Interviewer: Let's begin with the two sequences. The target is a DUF960 domain-containing protein, possibly only one domain of it: MINTDMYITKGIQEHFSVPVQQVLWNIVMQREREAKKQGIKPDYLSVFHIRDTENKDEACIKLLQEEPPYSYKYRIKTKETFKKRKVYVIREDRNDIGSSYFVMLLPEEY
The starting design is an antibody Fv, a heavy and a light variable domain: VH: QVQLVESGAEVKKPGSSVKVSCKASGGTIKYVEISWVRQAPGRGLEWMGRFKSYRGKTNYAQNFPGRVTITADKSTSTVYMELRSLTSDDTAVYYCARDGDLGIFAVWGQGTMVTVSS VL: AIRMTQSPSTLSASVGDRVTITCRASQTIEEFLAWYQQKPGKAPKLLIYDMDDLQSGVPSRFSGSGSGTEFTLTISSLQPDDFATYYCQQYKRRPPPTFGQGTRLEIK

Here is the predicted structure of the unmutated complex.
Amino acid sequence: MINTDMYITKGIQEHFSVPVQQVLWNIVMQREREAKKQGIKPDYLSVFHIRDTENKDEACIKLLQEEPPYSYKYRIKTKETFKKRKVYVIREDRNDIGSSYFVMLLPEEY
Amino acid sequence: QVQLVESGAEVKKPGSSVKVSCKASGGTIKYVEISWVRQAPGRGLEWMGRFKSYRGKTNYAQNFPGRVTITADKSTSTVYMELRSLTSDDTAVYYCARDGDLGIFAVWGQGTMVTVSS
Amino acid sequence: AIRMTQSPSTLSASVGDRVTITCRASQTIEEFLAWYQQKPGKAPKLLIYDMDDLQSGVPSRFSGSGSGTEFTLTISSLQPDDFATYYCQQYKRRPPPTFGQGTRLEIK
């Protein structure tokens, strides 16, 4: 059975809570599943923009991909504050063993 | 912090080609996207194309049909832009820029002046 | 491609003035707009991205606003260091990115 591995950098571990990391992972995996049903392979790079909204206990998460173009906004309830944050997720395909792994990282680590 | 250093100024004759280099340091080329943007004297900025280090993919502006080739040498962390069939209208400063956040250019090379004259 | 039109082409102002530069897109670009400052002989410098987000190290007197097709860059109190040419740039996810023609801000 082939599994998809998910990794984070030290920068992600130090700056983002596990609940936020899990939300971002869920968004990536949902995009992968939905694209597969449409016969689309998502871009290897996912760019997340995370910011507080004008509403109390709410954050906006934008997922951006370039090739093919994709943009979607998510609103989540959270007591955490983000000001303005960016997170990258990279998919690496290992075609030789039929698996992929994903790395969540800060833009400065890219 | 990624830094971009370009090759030196060039003077070329019409009909020839020029190849400008852009060396990246302070980061890994594996995940770096580099765009080329030019600026004719007294004119605005014009995007020419880009190179994505993931799988070596390129995209080109349509107003340079068949004239631009962007390549990279991973061993030296250098991206090259070659412009062929030069005319005097190609006299410009050629910038490389790191293409972050899908088209935002936060880091630029110092620019390479290319002068095309007979 | 999405055309970006800036106005005015040239703007004369004095230190301390409040200055506004406008950028209009030929079709909606949502918030995918950046502003750059360029001084003679230098590469452009990113000031603002995503319409209203300041790049690190940019003074708070710079601000951006707008929506959809019309965007503004505002300098609340002009300083000597701010005399330069300013460019807007769209990066809606359909390449190519395109730039406005520039606005030259000069001392009165």
Where do they meet?

Designer: On strands and loops of the target that carry both charges. Target Glu66 and Glu67 are acidic, as are Asp43, Glu92 and Asp93; Lys62, Lys84 and Lys86 are basic; Val47 and Leu64 offer a greasy patch. In the starting design, heavy Arg50 and Lys52 in CDR-H2 form salt bridges with Glu66 and Glu67. Heavy Tyr54 rests on target Tyr44, and heavy Leu102 in CDR-H3 covers Val47 and Leu64. Heavy Asp101 pairs with Lys86, light Glu31 with Lys62, and light Asp53 with Lys84. Residues are numbered straight along each chain. Structures and binding effects alike come from computation; nothing here has been measured.

Interviewer: The first design is heavy p.Asp99Glu, in CDR-H3. Is this variant a stronger or weaker binder than the working design?

Designer: Neither; it is predicted to be about on par, so the working design stays as it is. Asp99 has no lasting contact with the target. Glu99, one carbon longer, ends up near target Glu66, which is also negative. The swap keeps the same charge, which probably explains why so little changes.

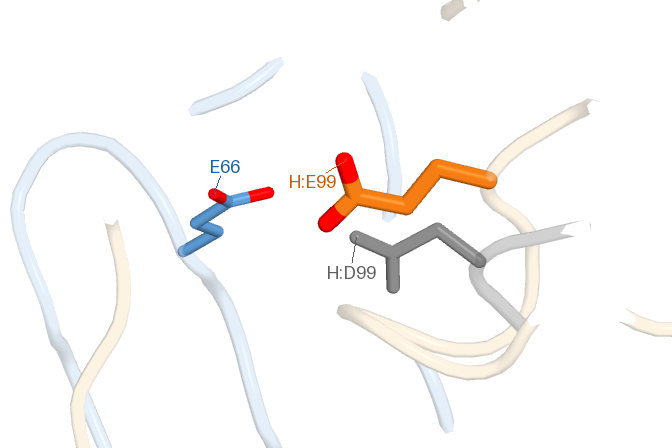
Heavy p.Asp99Glu beside target Glu66, with the old side chain in gray, the new one in orange and the target residue in blue. Here and below, any dashes link polar atoms that lie close in one sampled model; some don't hold up in repeat predictions, and the text doesn't count them.

Interviewer: Next is heavy p.Lys52Ser, in CDR-H2. How would you characterise its effect on binding to the target?

Designer: Neutral: predicted binding is essentially unaltered, and the swap isn't carried forward. That is instructive, because Lys52 lies against target Tyr44 and forms salt bridges with Glu66 and Glu67, while Ser52 holds nothing. Neighbours may compensate: heavy Arg55 picks up a salt bridge with target Asp43, and both it and heavy Tyr31 now touch Tyr44.

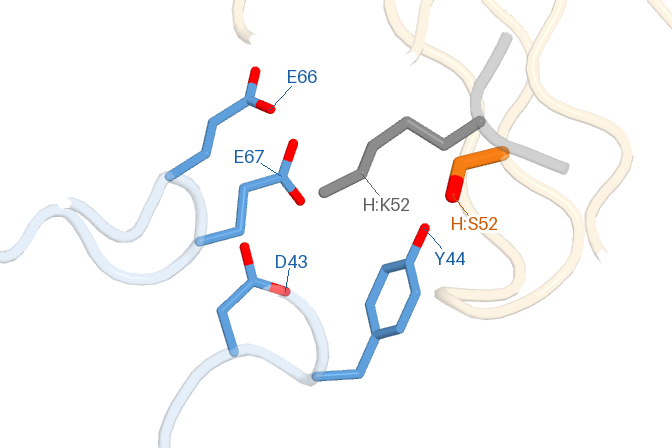
Heavy p.Lys52Ser near target Asp43, Tyr44, Glu66 and Glu67.

Interviewer: Now a double swap, heavy p.Lys52Arg/p.Asp101Pro, in CDR-H2 and CDR-H3. Does it improve binding, or is it a liability?

Designer: It improves predicted binding, and both swaps enter the working design. Arg52 keeps the positive charge but pairs with target Asp43 instead of the two glutamates. Asp101 gives up its salt bridge with Lys86, and Pro101 settles against Leu45, Tyr88 and Tyr110. A nonpolar side chain plausibly suits those neighbours better than an acid does. The whole binder also shifts on the target, though, so the gain can't be assigned to either swap alone.

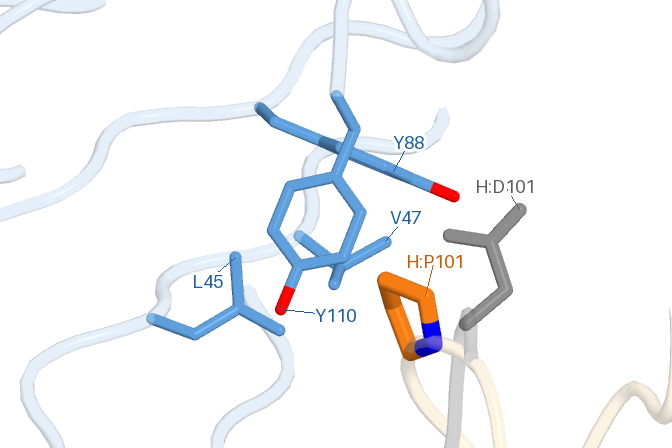
Heavy p.Asp101Pro near target Leu45, Val47, Tyr88 and Tyr110, with the old binder laid onto the new pose.

Interviewer: On that new working design comes heavy p.Arg55His, in CDR-H2. Does it make the association with the target less stable?

Designer: Yes, the association is predicted to become less stable, so Arg55 stays. Arg55 reaches target Lys41, lying along it and hydrogen-bonding to its backbone, despite sitting near the like-charged Arg91. His55 leaves Lys41 and rests on Tyr44. Histidine is shorter, and losing that reach is a likely reason for the drop.

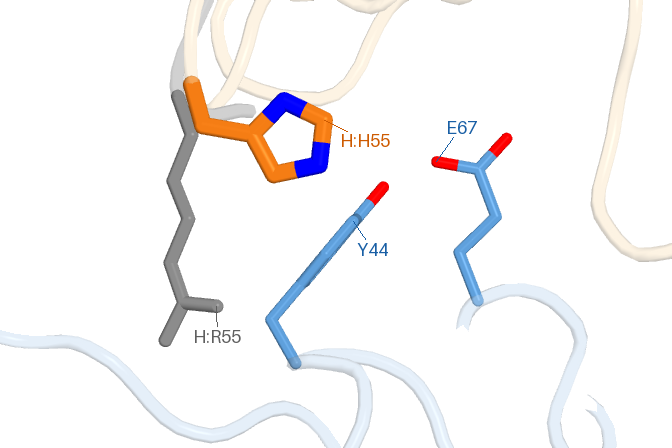
Heavy p.Arg55His near target Tyr44 and Glu67, with the old binder laid onto the new pose.

Interviewer: Then heavy p.Glu33Lys, in CDR-H1. True or false: relative to the working design, it would favor binding to the target.

Designer: True, by prediction, and Lys33 joins the working design. Glu33 sits close to target Glu66, negative facing negative. Lys33 reverses the charge and forms a salt bridge with that same residue. Swapping repulsion for attraction is the natural reading, and this swap was tested alone. Heavy Arg52 also gains a salt bridge with Glu66, while heavy Tyr54 now hydrogen-bonds to Asp93.

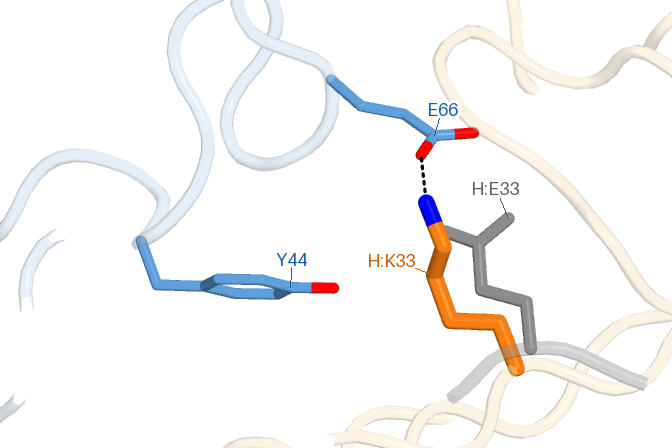
Heavy p.Glu33Lys near target Tyr44 and Glu66.

Interviewer: Heavy p.Arg52Pro/p.Lys57Arg puts two swaps in CDR-H2. Is this variant a stronger or weaker binder than the working design?

Designer: Weaker, according to the prediction; neither swap is kept. Arg52 forms salt bridges with target Asp43 and Glu66 and lies against Glu67, whereas Pro52 only grazes Glu67. Lys57 pairs with Glu67, but Arg57 makes no lasting contact, even though its charge is the same. The loss of charge pairing with the acidic loops probably matters, but the two swaps can't be separated.

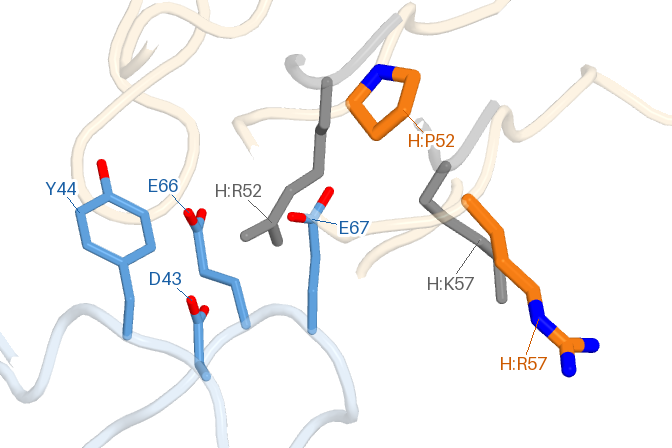
Heavy p.Arg52Pro/p.Lys57Arg near target Asp43, Tyr44, Glu66 and Glu67.

Interviewer: Turning to the light chain, light p.Glu31Lys/p.Asp52Val changes CDR-L1 and CDR-L2. How would you characterise its effect on binding?

Designer: Unfavourable: predicted binding suffers badly, and the working design is unchanged. Glu31 hydrogen-bonds to target His49 and forms a salt bridge with Lys62; Asp52 forms one with Lys84. Both replacements lose their contacts, and neighbouring light Glu30 loses its own salt bridge with Lys62. This side of the target is rich in lysine, so removing two acids and adding a positive charge is a likely cause. How the two swaps share the damage is unknown.

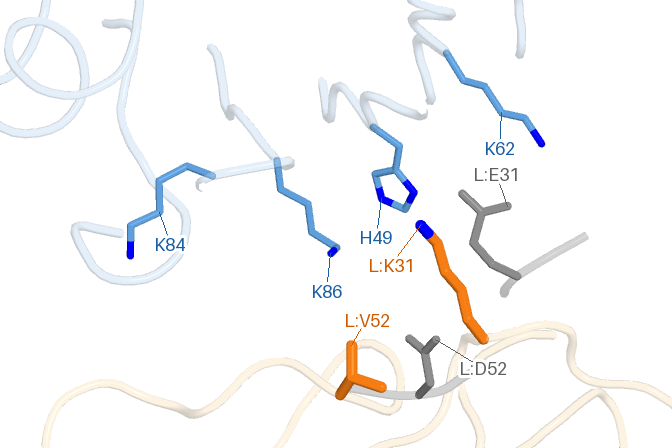
Light p.Glu31Lys/p.Asp52Val near target His49, Lys62, Lys84 and Lys86.

Interviewer: Heavy p.Leu102Ile is a subtle one in CDR-H3. Does it improve binding, or is it a liability?

Designer: It's a liability in the predictions, so Leu102 stays. The contacts don't explain why. Leu102 rests on target Val47, and Ile102 covers both Val47 and Leu64, which looks like more contact, not less. The two side chains are equally greasy but differ in shape, and the position may be sensitive to that.

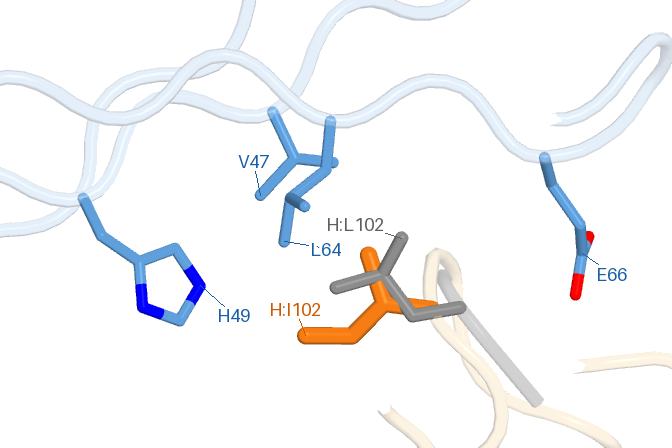
Heavy p.Leu102Ile near target Val47, His49, Leu64 and Glu66.

Interviewer: Heavy p.Tyr31Arg, in CDR-H1. Does it make the association less stable?

Designer: No, predicted stability is about the same, and Tyr31 remains. Tyr31 lies on target Tyr44. Arg31 does too, and adds a salt bridge with Glu92 and a hydrogen bond to the backbone of Arg91. Those additions bring no predicted gain. Light Arg94 loses a hydrogen bond to the backbone of target Gln65, which may offset them in part.

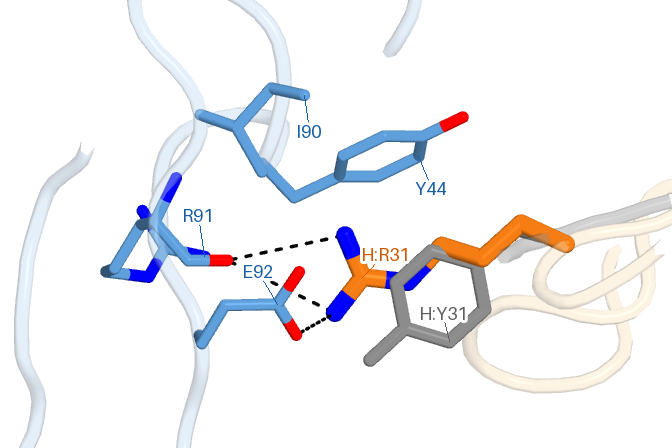
Heavy p.Tyr31Arg near target Tyr44, Ile90, Arg91 and Glu92.

Interviewer: Back in CDR-H2, heavy p.Tyr54Asn. True or false: it would favor binding, relative to the working design.

Designer: False; it is predicted to disfavor binding, and Tyr54 is retained. Tyr54 rests on target Tyr44 and hydrogen-bonds to Arg91 and Asp93. Asn54 keeps none of this. Asparagine is smaller and has no aromatic ring, so it probably can't replace either kind of contact.

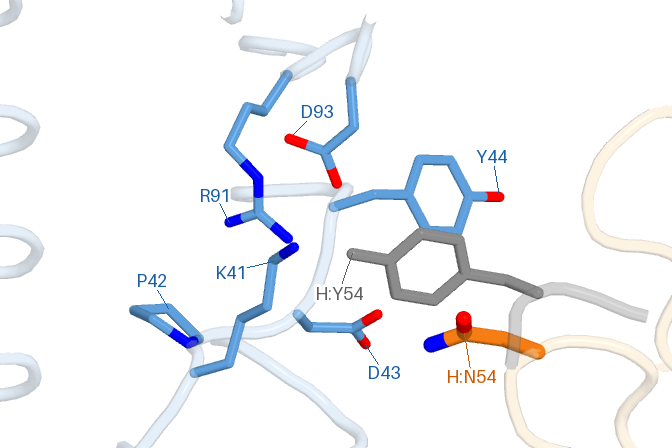
Heavy p.Tyr54Asn near target Lys41, Pro42, Asp43, Tyr44, Arg91 and Asp93.

Interviewer: Heavy p.Lys30Arg, in CDR-H1. Is the variant a stronger or weaker binder than the working design?

Designer: Neither; the two are modelled as about equal, and Lys30 stays. Lys30 forms a salt bridge with target Glu92 and lies against it. Arg30 keeps the salt bridge but loses some of the side-by-side contact. Retaining the positive charge is probably what makes this swap harmless.

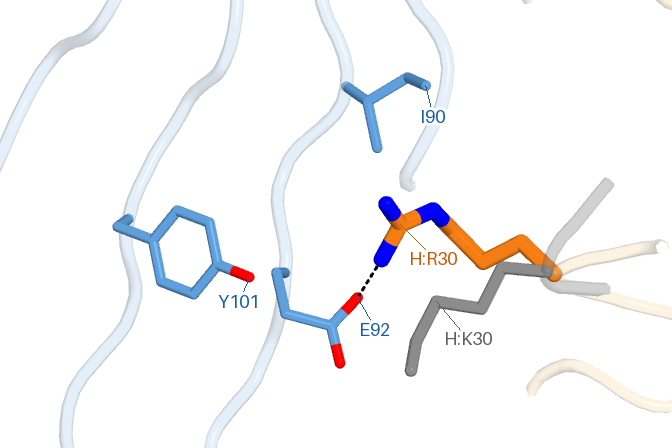
Heavy p.Lys30Arg near target Ile90, Glu92 and Tyr101.

Interviewer: Another pair, heavy p.Pro101Trp/light p.Arg94Asn, one swap in CDR-H3 and one in CDR-L3. How would you characterise its effect on binding?

Designer: Unfavourable: binding is predicted to suffer, and neither swap is carried forward. Pro101 touches target Leu45, Tyr88 and Tyr110. Trp101 spreads over Leu45, Val47, His49, Leu64 and Tyr88. Arg94 lies against Glu66 and hydrogen-bonds to the backbone of Gln65, while Asn94 only hydrogen-bonds to Glu66. Meanwhile light Asp50 and Asp53 lose contacts with Lys86. More greasy contact evidently doesn't pay for those losses, though which swap is responsible stays open.

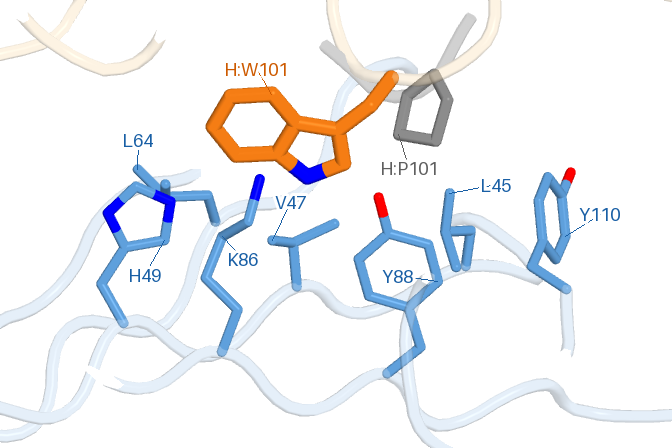
Heavy p.Pro101Trp near target Leu45, Val47, His49, Leu64, Lys86, Tyr88 and Tyr110.

Interviewer: Heavy p.Gly103Pro/light p.Phe32Leu joins CDR-H3 and CDR-L1. Does it improve binding, or is it a liability?

Designer: Neither; it's predicted to be neutral, and the working design stands. Gly103 has only a slight contact with target Glu66, and Pro103 lies against it more fully. Phe32 covers His49 and Leu64; Leu32 keeps Leu64 and loses His49. Leucine is still nonpolar, which fits the greasy part of that contact. Any opposing effects of the two swaps would be hidden here.

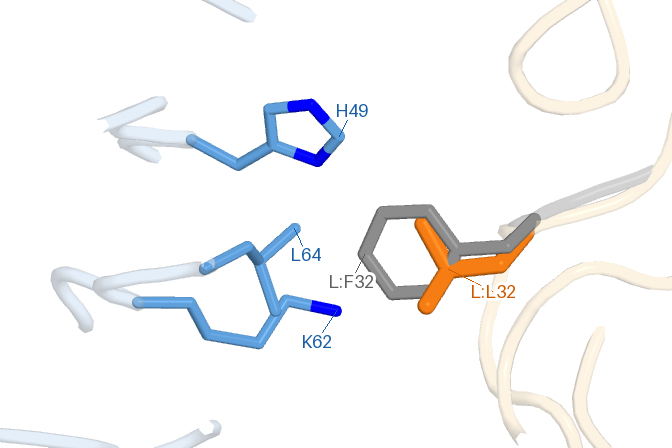
Light p.Phe32Leu near target His49, Lys62 and Leu64.

Interviewer: Heavy p.Tyr31Gln/light p.Asp50Val pairs CDR-H1 with CDR-L2. Does it make the association less stable?

Designer: Yes, much less stable by prediction, so both original residues stay. Gln31 still lies on target Tyr44, as Tyr31 does. Asp50 forms a salt bridge with Lys86 and a hydrogen bond from its own backbone to Lys84; Val50 loses both and merely rests on His49 and Lys86. Losing an acid among lysines is a plausible cause. But heavy Lys30 also loses its salt bridge with Glu92, and the swaps weren't tested apart.

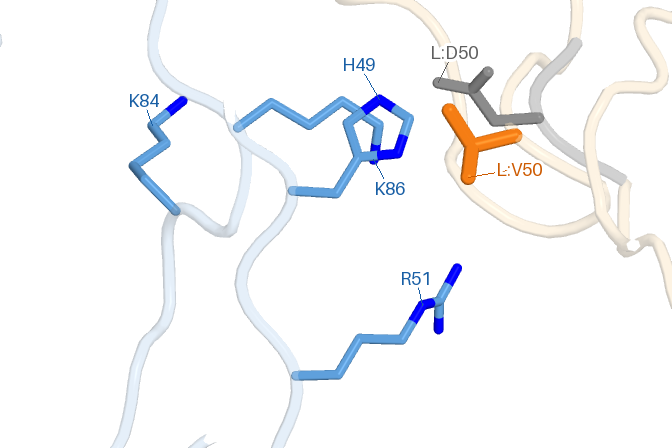
Light p.Asp50Val near target His49, Arg51, Lys84 and Lys86.

Interviewer: In CDR-H3, heavy p.Pro101Arg/p.Leu102Gly. True or false: it would favor binding to the target.

Designer: False; it is expected to disfavor binding, and the working design keeps Pro101 and Leu102. Arg101 touches target Val47 and Tyr88 and hydrogen-bonds to Tyr88, but sits near the like-charged Lys86. Gly102 has no side chain to cover Val47, and only its backbone hydrogen-bonds to Glu66. A misplaced charge and a lost greasy contact could each contribute; the pair doesn't say how much.

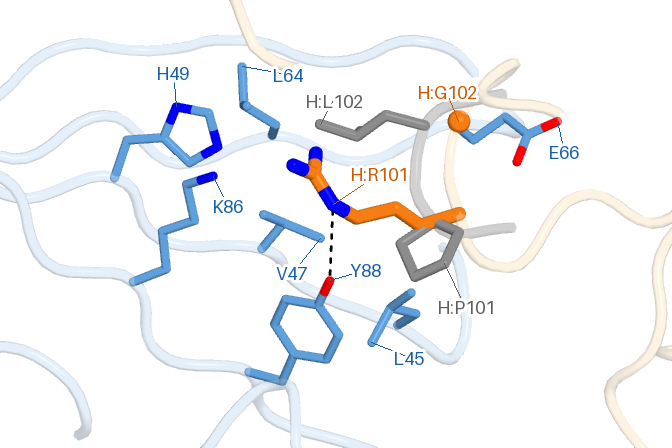
Heavy p.Pro101Arg/p.Leu102Gly near target Leu45, Val47, His49, Leu64, Glu66, Lys86 and Tyr88.

Interviewer: Light p.Pro95Leu, in CDR-L3. Is this variant a stronger or weaker binder than the working design?

Designer: Neither; it's predicted to be on par, and Pro95 stays. Pro95 has only a faint contact with target Glu67, and Leu95 has no lasting one. With so little at stake in the contact, a flat result is unsurprising.

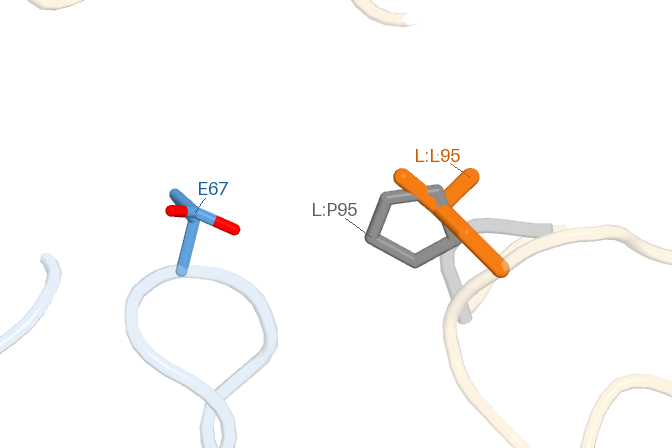
Light p.Pro95Leu near target Glu67.

Interviewer: Heavy p.Tyr54Arg returns to CDR-H2. How would you characterise its effect on binding?

Designer: Unfavourable: predicted binding suffers, and Tyr54 is kept. Arg54 still lies on target Tyr44, forms a salt bridge with Glu92 and hydrogen-bonds to the backbone of Arg91. What it loses is tyrosine's hydrogen bonds to Arg91 and Asp93, which Asn54 lost as well. That shared loss is a reasonable explanation for both results.

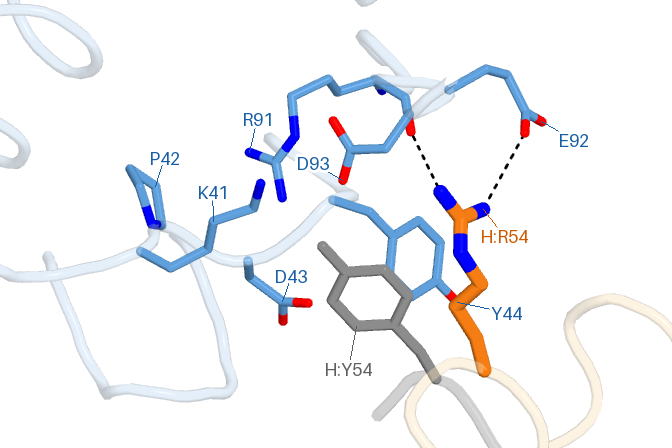
Heavy p.Tyr54Arg near target Lys41, Pro42, Asp43, Tyr44, Arg91, Glu92 and Asp93.

Interviewer: Light p.Arg93Asp, in CDR-L3. Does it improve binding, or is it a liability?

Designer: It improves predicted binding, and Asp93 enters the working design. The contacts don't explain it: neither Arg93 nor Asp93 has a lasting contact with the target, and the only listed change is that heavy Pro101 no longer touches Tyr110.

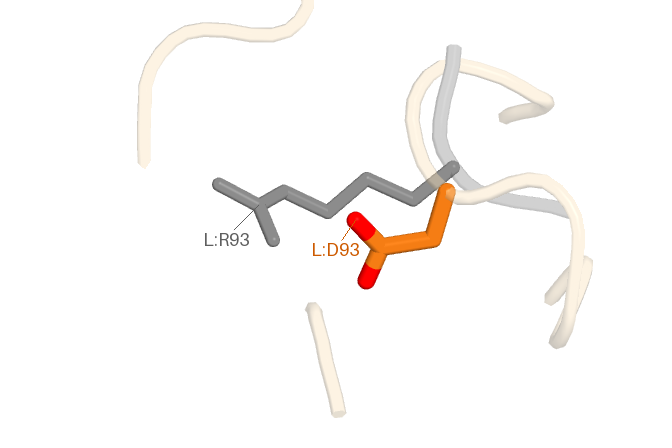
Light p.Arg93Asp, with no target residue close enough to be drawn.

Interviewer: Where does the working design finish?

Designer: With four swaps from the start: heavy p.Glu33Lys/p.Lys52Arg/p.Asp101Pro and light p.Arg93Asp. It is the best design overall, predicted to bind far better than the starting one, and its modelled interface is confident. Its sequence is: VH: QVQLVESGAEVKKPGSSVKVSCKASGGTIKYVKISWVRQAPGRGLEWMGRFRSYRGKTNYAQNFPGRVTITADKSTSTVYMELRSLTSDDTAVYYCARDGPLGIFAVWGQGTMVTVSS VL: AIRMTQSPSTLSASVGDRVTITCRASQTIEEFLAWYQQKPGKAPKLLIYDMDDLQSGVPSRFSGSGSGTEFTLTISSLQPDDFATYYCQQYKDRPPPTFGQGTRLEIK

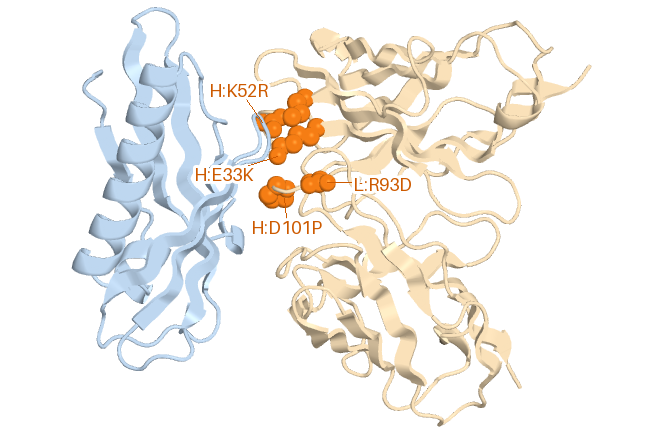
The whole final complex, with the target in pale blue, the binder in pale orange and the side chains that differ from the start shown as orange spheres.

Interviewer: So what does this target want from a binder?

Designer: The predictions favor matching charge to each side of the site. Facing target Glu66, Glu67 and Asp43, the heavy chain should be positive. Lys33 is the clearest case, since it was tested alone. Arg52 works in the final design, but its gain came alongside Pro101, and serine matched lysine there in the starting design, so that position's importance depends on context. At heavy 30, lysine and arginine serve equally well beside Glu92.

Opposite Lys62, Lys84 and Lys86, the light chain should stay acidic at Glu31, Asp50 and Asp52. Both designs that removed acids there fell far behind, though each carried two swaps.

Heavy Tyr54 wants to remain tyrosine, touching Tyr44 while hydrogen-bonding to Arg91 and Asp93. Heavy Arg55 is favored over histidine, and heavy Leu102 over even isoleucine. At heavy 101, the compact, nonpolar proline is in the best design, while tryptophan and arginine appear only in weaker pairs.

Heavy 99 and light 95 tolerate the swaps tried, as does heavy 31 with arginine. Avoid lysine among the target's lysines, and don't count contacts as if each were a gain: several swaps add them without improving predicted binding. Light Asp93 is a reminder that a helpful swap can lie outside the visible contacts, for reasons still unclear.